# Reading a nanobody interface, swap by swap

The starting design is a 113-residue nanobody (VHH) modelled against an Activator of Hsp90 ATPase homologue 1/2-like C-terminal domain-containing protein from unclassified Thermoplasmatales.

Target sequence, possibly a single domain: MKSTLKKGVTIKKRPEAVWKALTDPAMTKRWIMGLEVSSEWVAGGPITRKGFKDGNEIIHKGTIRSAEVLKTLQFTDFGMELGLYDTPENYTRITYNLSFNGSGTMLSVVEDHFNGNEKRYKDAEAFWEAVLSELKRTVES

Starting nanobody: EVQLVESGGGVVQPGGSLRLSCVASRITSRLVLMAWYRQTPGNQRDWLATIMFSGTTNYADSVKGRFTVSRDNAKNTVYLQMNSLRPEDTALYYCRDDFRNYWGQGTLVTVSS

Here is the predicted structure of the unmutated complex.
């Protein structure tokens, strides 16, 4: 079973625009299923992604592992709606890396620590495939 | 834009069964999160069931044990199997792409003698 998920997209904008899309709650709302991100972007500090679907609150929470502005952002993630126990083994780790090539920004997304949960891996793969195309459309528009 | 077309609605007696289908087209990526809702006149749409790409499901208490959602990812189709139908299940049934927030047009289910 695969344990590390890696997806990428090239966005025809500078890293500043891509970084804003990853960290600005109004931007994340547009490409992550209506979820607004909130964090102080400091290692060890919290990150939440919150939204509503049909009156029900959706909450993802985690901890910032590292944040290098315009370069990398790594955090852990747990969705309250998953019906899993809120324990360390049920947190995955998400890593964004940005690389500018002179004409566009390459965004790499890595998610790991699925802890052998094949259904979570499969759902994450479908999720990232869909949202990265929305991210590209949102930023390039 | 994704387009969702429900089918399979009709008239059925109490205690009967019916299977609804929702076919998605014009999609640019996989159907990450799909759901079934229903609506009676004058009321808000009620959530019934959700299914993730992996097949993981959740159900509203009102239909748990009687309704089963499933999907065929190769056909971009989601199903709602409804068993032990009751007159109060009479409603317009909607498929929704909960990921992209697109609704189908609905299919009518009438449960009556």
């Amino acid at each position: 079973m695969k344990s590390t998920l890696k997806k990428g997209v090239t966005i025809k904008k500078r890293p500043e625009a891509v970084w804003k899309a990853l960290t600005d709650p109004a931007m994340t709302k547009r490409w992550i299923m209506g979820l607004e991100v909130s964090s102080e972007w400091v290692a060890g500090g919290p990150i939440t992604r919150k939204g509503f679907k049909d009156g029900n609150e959706i909450i993802h929470k985690g901890t910032i592992r590292s944040a290098e502005v315009l370069k990398t952002l790594q955090f852990t993630d747990f969705g309250m709606e998953l019906g899993l126990y809120d324990t360390p083994e049920n947190y995955t780790r998400i890593t964004y890396n940005l690389s500018f090539n002179g004409s566009g920004t390459m965004l790499s997304v890595v998610e790991d620590h699925f802890n052998g949960n094949e259904k979570r891996y499969k759902d994450a793969e479908a999720f990232w495939e869909a949202v990265l195309s929305e991210l590209k459309r949102t930023v390039e528009s | 834009e994704v387009q969702l077309v429900e089918s399979g609605g009709g008239v059925v007696q109490p205690g009967g069964s019916l299977r609804l289908s929702c076919v998605a087209s014009r999609i640019t990526s996989r159907l990450v999160l799909m759901a079934w809702y229903r609506q009676t006149p004058g009321n808000q749409r009620d959530w019934l069931a959700t299914i993730m790409f992996s097949g993981t499901t959740n159900y509203a208490d009102s239909v748990k044990g009687r309704f089963t959602v499933s999907r065929d990812n190769a056909k971009n189709t989601v199903y709602l199997q409804m068993n032990s139908l009751r007159p109060e299940d009479t409603a317009l049934y909607y498929c929704r792409d909960d990921f992209r927030n697109y609704w189908g047009q609905g299919t009518l289910v009438t449960v009556s003698s």

All structures and binding outcomes here are computed, and none is measured. Numbering runs sequentially along each chain rather than following an antibody scheme.

The nanobody covers two patches. Along the target's helical stretch from K119 to V131, CDR1 contributes S29, R30 and V32, CDR2 contributes M52, F53 and S54, and CDR3 adds F99, which also reaches target M33. At the other patch, binder D98 and N101 meet target strand residue K53, while framework Y37 and CDR3 R96 engage the neighbouring loop residue D54.

Every swap is made in the binder, on the best design so far.

## Variant 1

Problem: What do V32→R/T56→Y/F99→H, one in each CDR, do to the starting design?

Solution: The variant ranks lower and cannot be placed confidently on the target. V32 and F99 originally share a nonpolar surface around target F127, while T56 only grazes the target. Polar arginine and histidine may suit that surface poorly, but no swap is isolated.

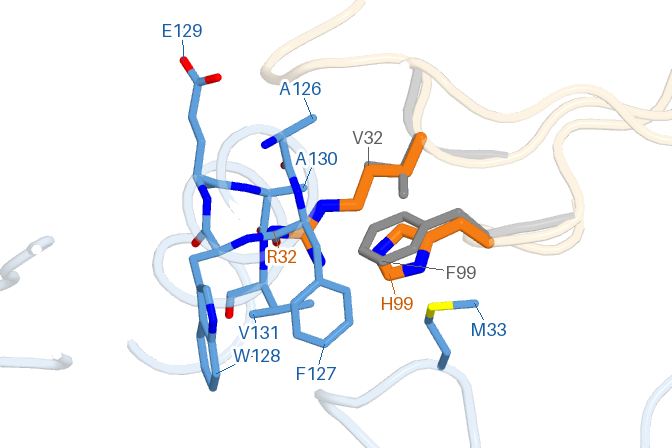
F99→H and V32→R near target M33, F127 and A130, overlaid on the earlier pose, with old side chains gray, new ones orange and target residues blue. The close-ups each come from a single predicted structure, whose polar contacts are dashed; the discussion ignores those that don't recur across predictions.

## Variant 2

Problem: How does S29→D/F53→Y/S54→I, spanning CDR1 and CDR2, fare?

Solution: It is expected to hurt, and no reliable pose emerges. Isoleucine lacks the hydroxyl that S54 offers target D123, and aspartate brings charge to a position resting on target A130. Either could contribute.

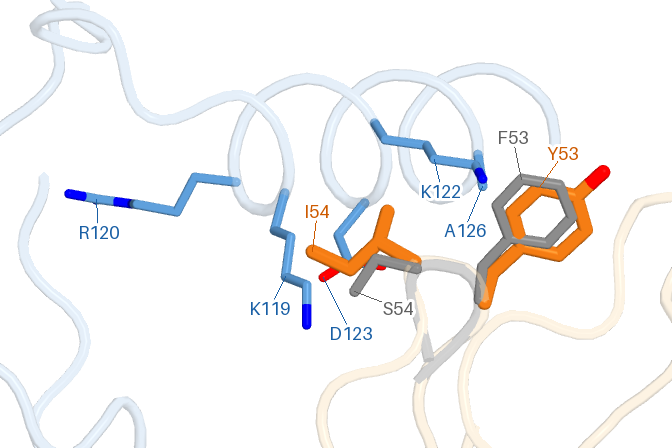
S54→I and F53→Y, overlaid on the earlier pose, near target K119, K122, D123 and A126.

## Variant 3

Problem: Where does R30→N/V32→L/F53→L, also in CDR1 and CDR2, rank?

Solution: Lower, with an uncertain pose, so the starting design stays. Neutral asparagine cannot reproduce R30's salt bridge to target E129. The leucines remain hydrophobic but reshape the surface that meets target A126, so charge and fit are both possible causes.

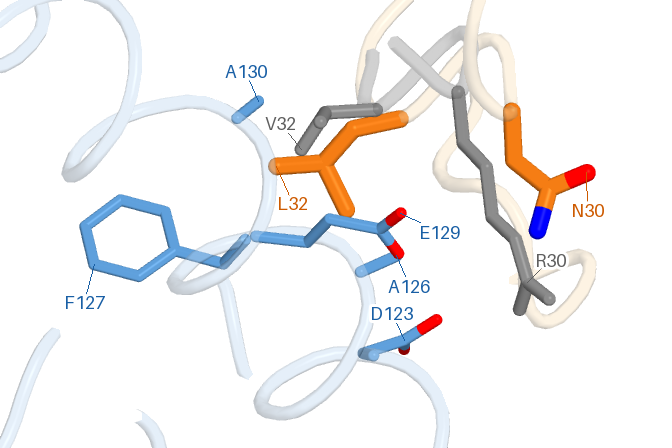
V32→L and R30→N beside target A126, F127 and E129.

## Variant 4

Problem: What follows from S29→T in CDR1 with F53→Y in CDR2?

Solution: The pair ranks higher and is carried forward. Like serine, T29 rests on target A130, but it also reaches E129, plausibly through its extra methyl group. Y53 retains phenylalanine's packing against target K122 and A126 and its backbone hydrogen bond to D123. This comparison cannot divide the credit.

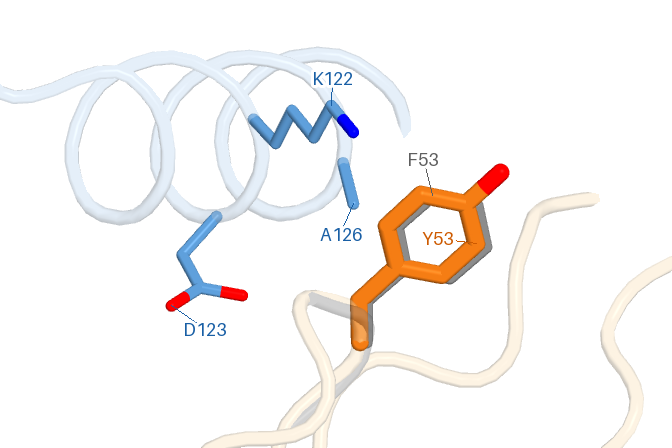
F53→Y beside target K122, D123 and A126.

## Variant 5

Problem: What is the effect of D98→S in CDR3?

Solution: This swap is expected to help greatly, and it is kept. D98 holds a negative charge close to target D54. Serine hydrogen-bonds to that aspartate instead, preserving the packing and backbone hydrogen bond with target K53. Framework W47 also settles against target D54. Trading repulsion for a hydrogen bond probably explains the gain.

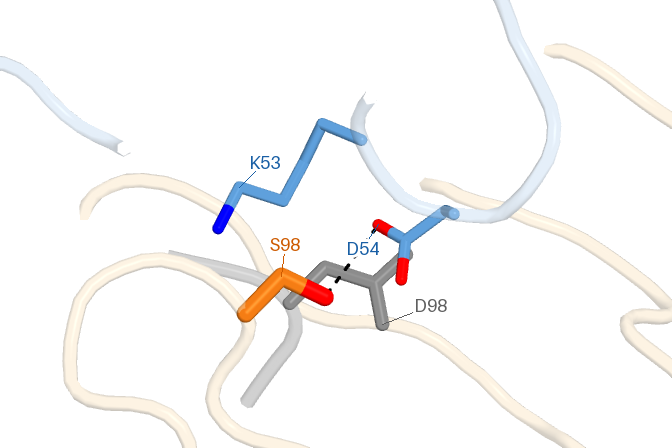
D98→S beside target K53 and D54.

## Variant 6

Problem: How does T50→N in CDR2 fare together with F99→V/N101→D in CDR3?

Solution: Ranking higher, this becomes the best design so far. N50 keeps threonine's hydrogen bond to target D54 and adds packing. N101 has no steady partner by this stage, whereas D101 forms a salt bridge with target K53. The smaller V99 still touches target M33 but gives up F127, A130 and V131.

Elsewhere, binder W47 reaches target G55 and binder R100 reaches E134, while binder R30 loses packing on E129 and nears the like-charged K7. The gains appear to outweigh the losses, though any one swap might be neutral or costly.

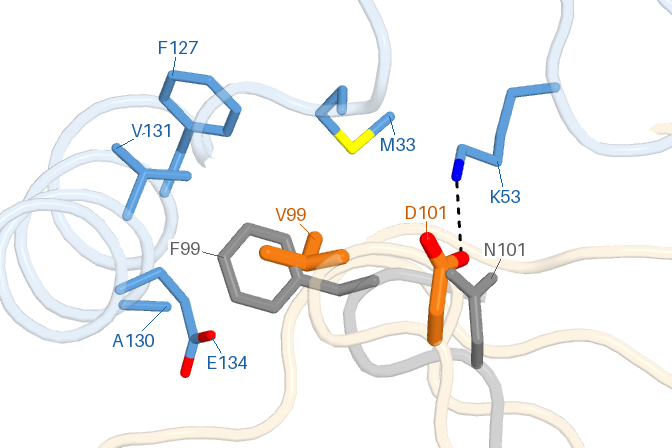
F99→V and N101→D with target M33, K53, F127, A130, V131 and E134.

## Variant 7

Problem: What happens when Y53→F restores the original CDR2 residue?

Solution: The reversal ranks lower, so tyrosine stays. Either ring lies against target K122 and A126, with the same backbone hydrogen bond to D123, and binder R30 even gains a backbone hydrogen bond to target E129. The contacts do not explain the preference.

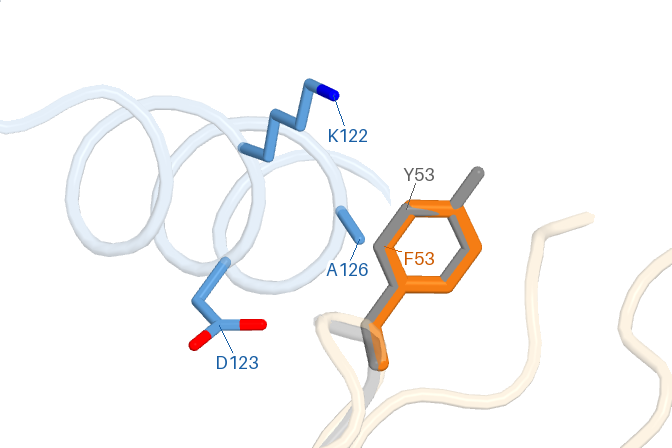
Y53→F beside target K122, D123 and A126.

## Variant 8

Problem: What does S54→H do in CDR2?

Solution: It is expected to hurt badly, leaving no trustworthy pose. Serine sits against target K119 and hydrogen-bonds to D123 through its side chain and backbone. Histidine can form hydrogen bonds too, but its ring probably cannot match this close-range geometry.

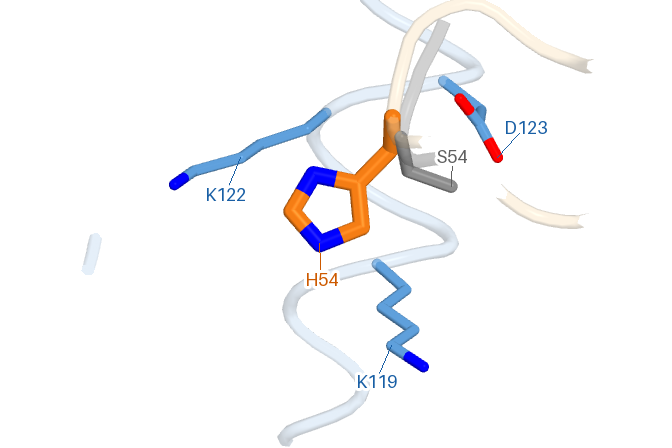
S54→H near target K119, K122 and D123.

## Variant 9

Problem: How does returning CDR3's original aspartate with S98→D rank?

Solution: Far lower. D98 still touches target K53 but loses serine's hydrogen bonds to K53 and D54. Binder N50 also loses its bond to target D54, and W47 leaves D54 and G55. Together with variant 5, this suggests that an acid here unsettles the whole loop patch.

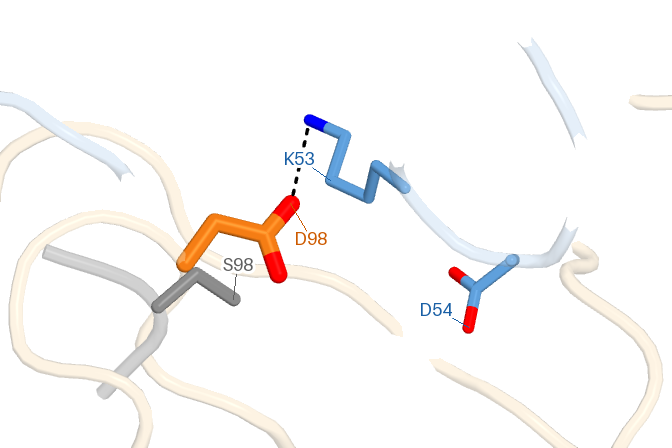
S98→D beside target K53 and D54.

## Variant 10

Problem: What comes of R30→N/L33→G in CDR1 combined with N50→R in CDR2?

Solution: The variant ranks much lower. R30 now bridges to target E125 and E129, whereas asparagine only brushes E129. Glycine removes L33's faint contacts, and R50 touches target D54 without N50's hydrogen bond or a salt bridge. Binder A35 and W47 gain contacts with that aspartate, apparently too little compensation. The lost polar interactions are plausible causes, though inseparable here.

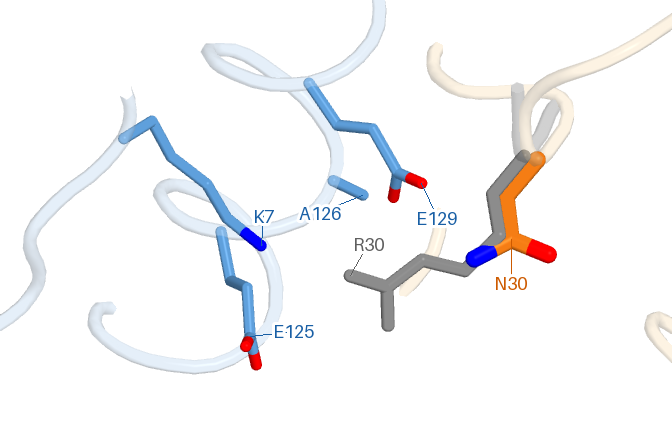
R30→N with target K7, E125, A126 and E129.

## Variant 11

Problem: How does the CDR2 swap S54→V compare?

Solution: Valine is expected to hurt severely, and the complex has no dependable pose. Though fairly small, it is branched and cannot donate a side-chain hydrogen bond to target D123. With variant 8, this suggests that both compactness and the hydroxyl matter.

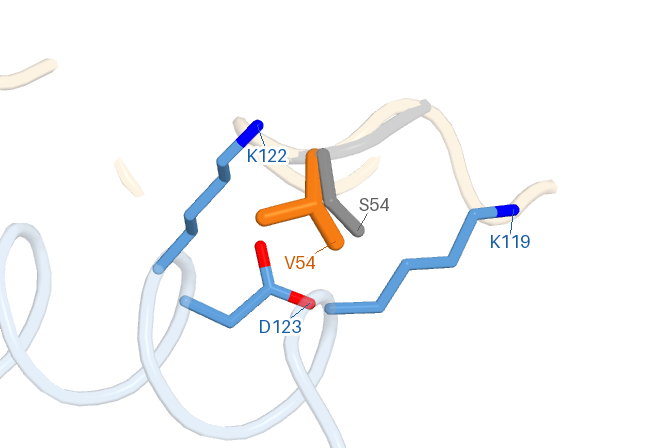
S54→V, overlaid on the earlier pose, near target K119, K122 and D123.

## Variant 12

Problem: What is the outcome of A35→T in CDR1?

Solution: It ranks lower. Alanine scarcely reaches target D54, while threonine packs against it and forms a hydrogen bond. However, binder N50 loses its packing on that residue, and W47 loses target G55. The added bulk may displace neighbours in a crowded site.

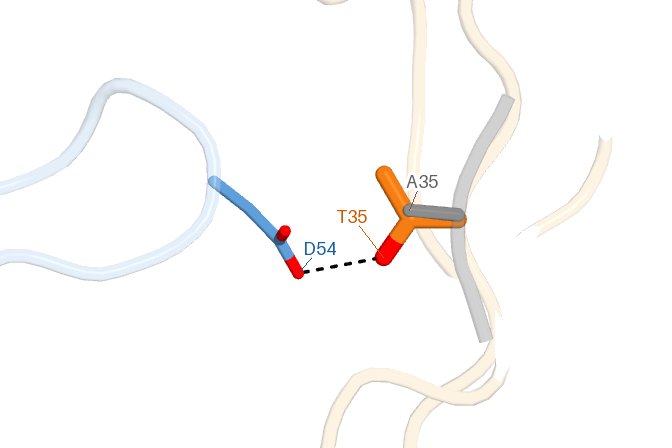
A35→T beside target D54.

## Variant 13

Problem: What does the charge reversal R96→E do in CDR3?

Solution: It is expected to hurt substantially. Arginine pairs with target D54 while lying near the positive K53. Glutamate does the opposite, pairing with K53 and lying near the negative D54, and binder N50 loses its packing on D54. Satisfying the aspartate seems more important here, perhaps because binder D101 already serves the lysine.

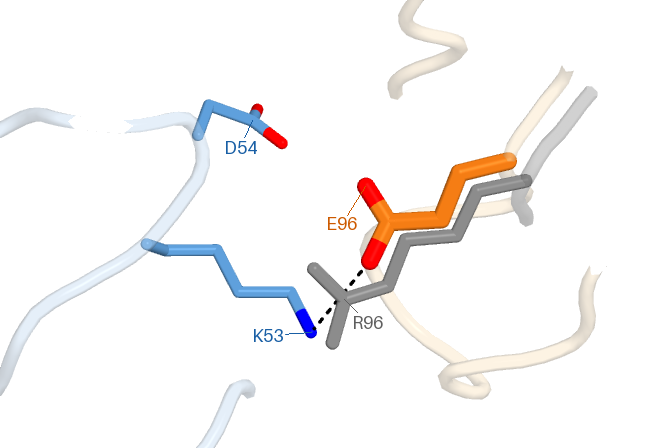
R96→E beside target K53 and D54.

## Variant 14

Problem: Where does S54→R in CDR2 with D101→G in CDR3 rank?

Solution: Far below the best design so far, without a convincing pose. Arginine could in principle pair with target D123, but it is much longer than serine and would sit near target K119. Glycine cannot keep D101's salt bridge to target K53. Both patches change, so the cause remains open.

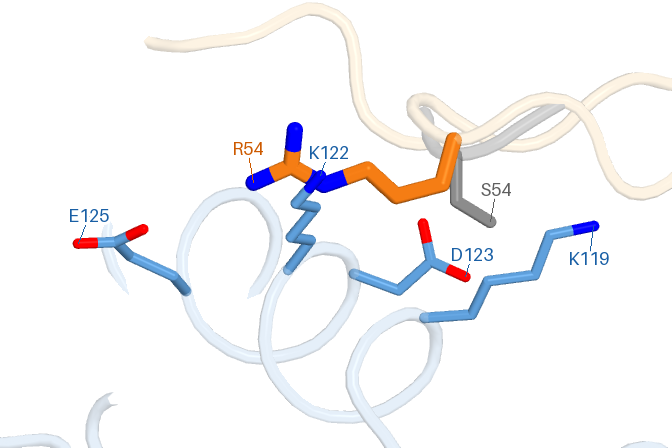
S54→R, overlaid on the earlier pose, near target K119, K122, D123 and E125.

## Variant 15

Problem: What does T56→F in CDR2 change?

Solution: The ranking falls steeply, and the nanobody's placement becomes uncertain. T56 only skims target K119, so lost contacts explain little. An aromatic ring may crowd this edge or disturb CDR2, which would also fit the tyrosine in variant 1.

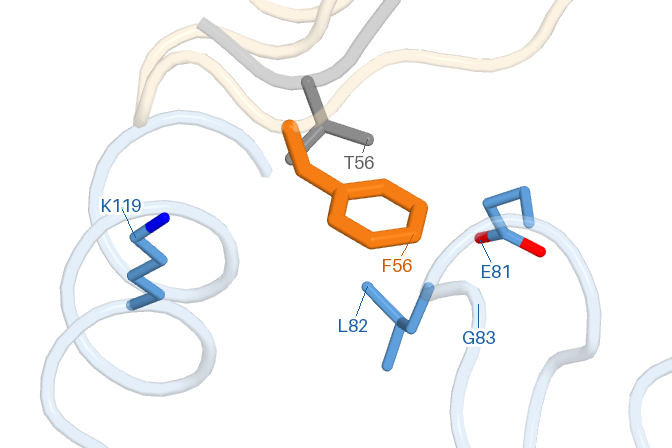
T56→F near target E81, L82, G83 and K119.

## Variant 16

Problem: How does S54→A/T56→K in CDR2 fare with S98→R in CDR3?

Solution: The combination is expected to hurt a great deal and yields no credible pose. Alanine removes the hydroxyl facing target D123, lysine adds positive charge near target K119, and arginine replaces a compact partner for target K53 and D54. Any of these could be responsible.

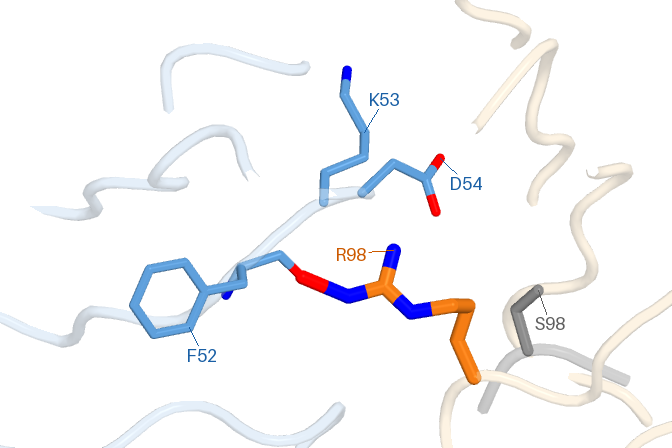
S98→R near target F52, K53 and D54.

## Variant 17

Problem: What results from R30→H in CDR1 with R96→K in CDR3?

Solution: This pair ranks far lower. Histidine, shorter and mostly neutral, still touches target A126 but loses the salt bridges to E125 and E129. K96 keeps the bridge to target D54, and its neighbours rearrange: binder A35 packs against that aspartate, W47 bonds to its backbone, and N50 switches from its side chain to its backbone. Losing R30's bridges is a plausible cause, as in variant 10, but neither swap is isolated.

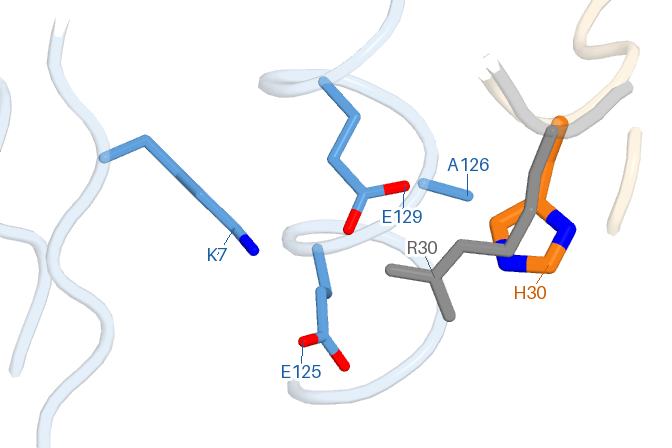
R30→H with target K7, E125, A126 and E129.

## The resulting design

Variant 6 is the overall best, carrying S29→T/T50→N/F53→Y/D98→S/F99→V/N101→D. It ranks far higher than the start, with a confidently predicted interface.

Final nanobody: EVQLVESGGGVVQPGGSLRLSCVASRITTRLVLMAWYRQTPGNQRDWLANIMYSGTTNYADSVKGRFTVSRDNAKNTVYLQMNSLRPEDTALYYCRDSVRDYWGQGTLVTVSS

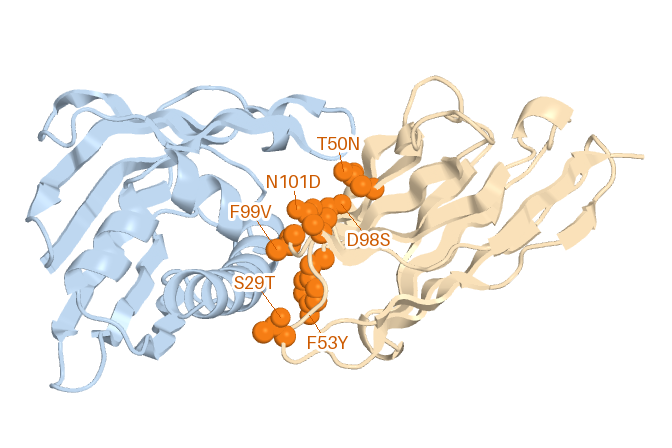
The whole final complex, with the target pale blue, the binder pale orange and side chains that differ from the start as orange spheres.

## What this target wants

Around target K53 and D54, the predictions favor a closely fitted polar network. Binder position 98 suits a small, neutral hydrogen-bonding residue such as serine, and 96 suits a positive side chain, with arginine retained. Binder Y37, W47 and N50 surround the target aspartate, while D101 pairs with the lysine. Avoid acids at binder 96 and 98, and extra bulk at 35, even if it adds a hydrogen bond.

Along the helix, the predictions favor serine at binder 54, facing target D123, and tyrosine over phenylalanine at binder 53. Every replacement of that serine comes with an uncertain pose, as do aromatic rings at binder 56. Arginine at binder 30 appears well matched to target E125 and E129, although it is only ever changed alongside other residues. Binder T29, V32, M52 and V99 supply packing, but their individual preferences remain unsettled.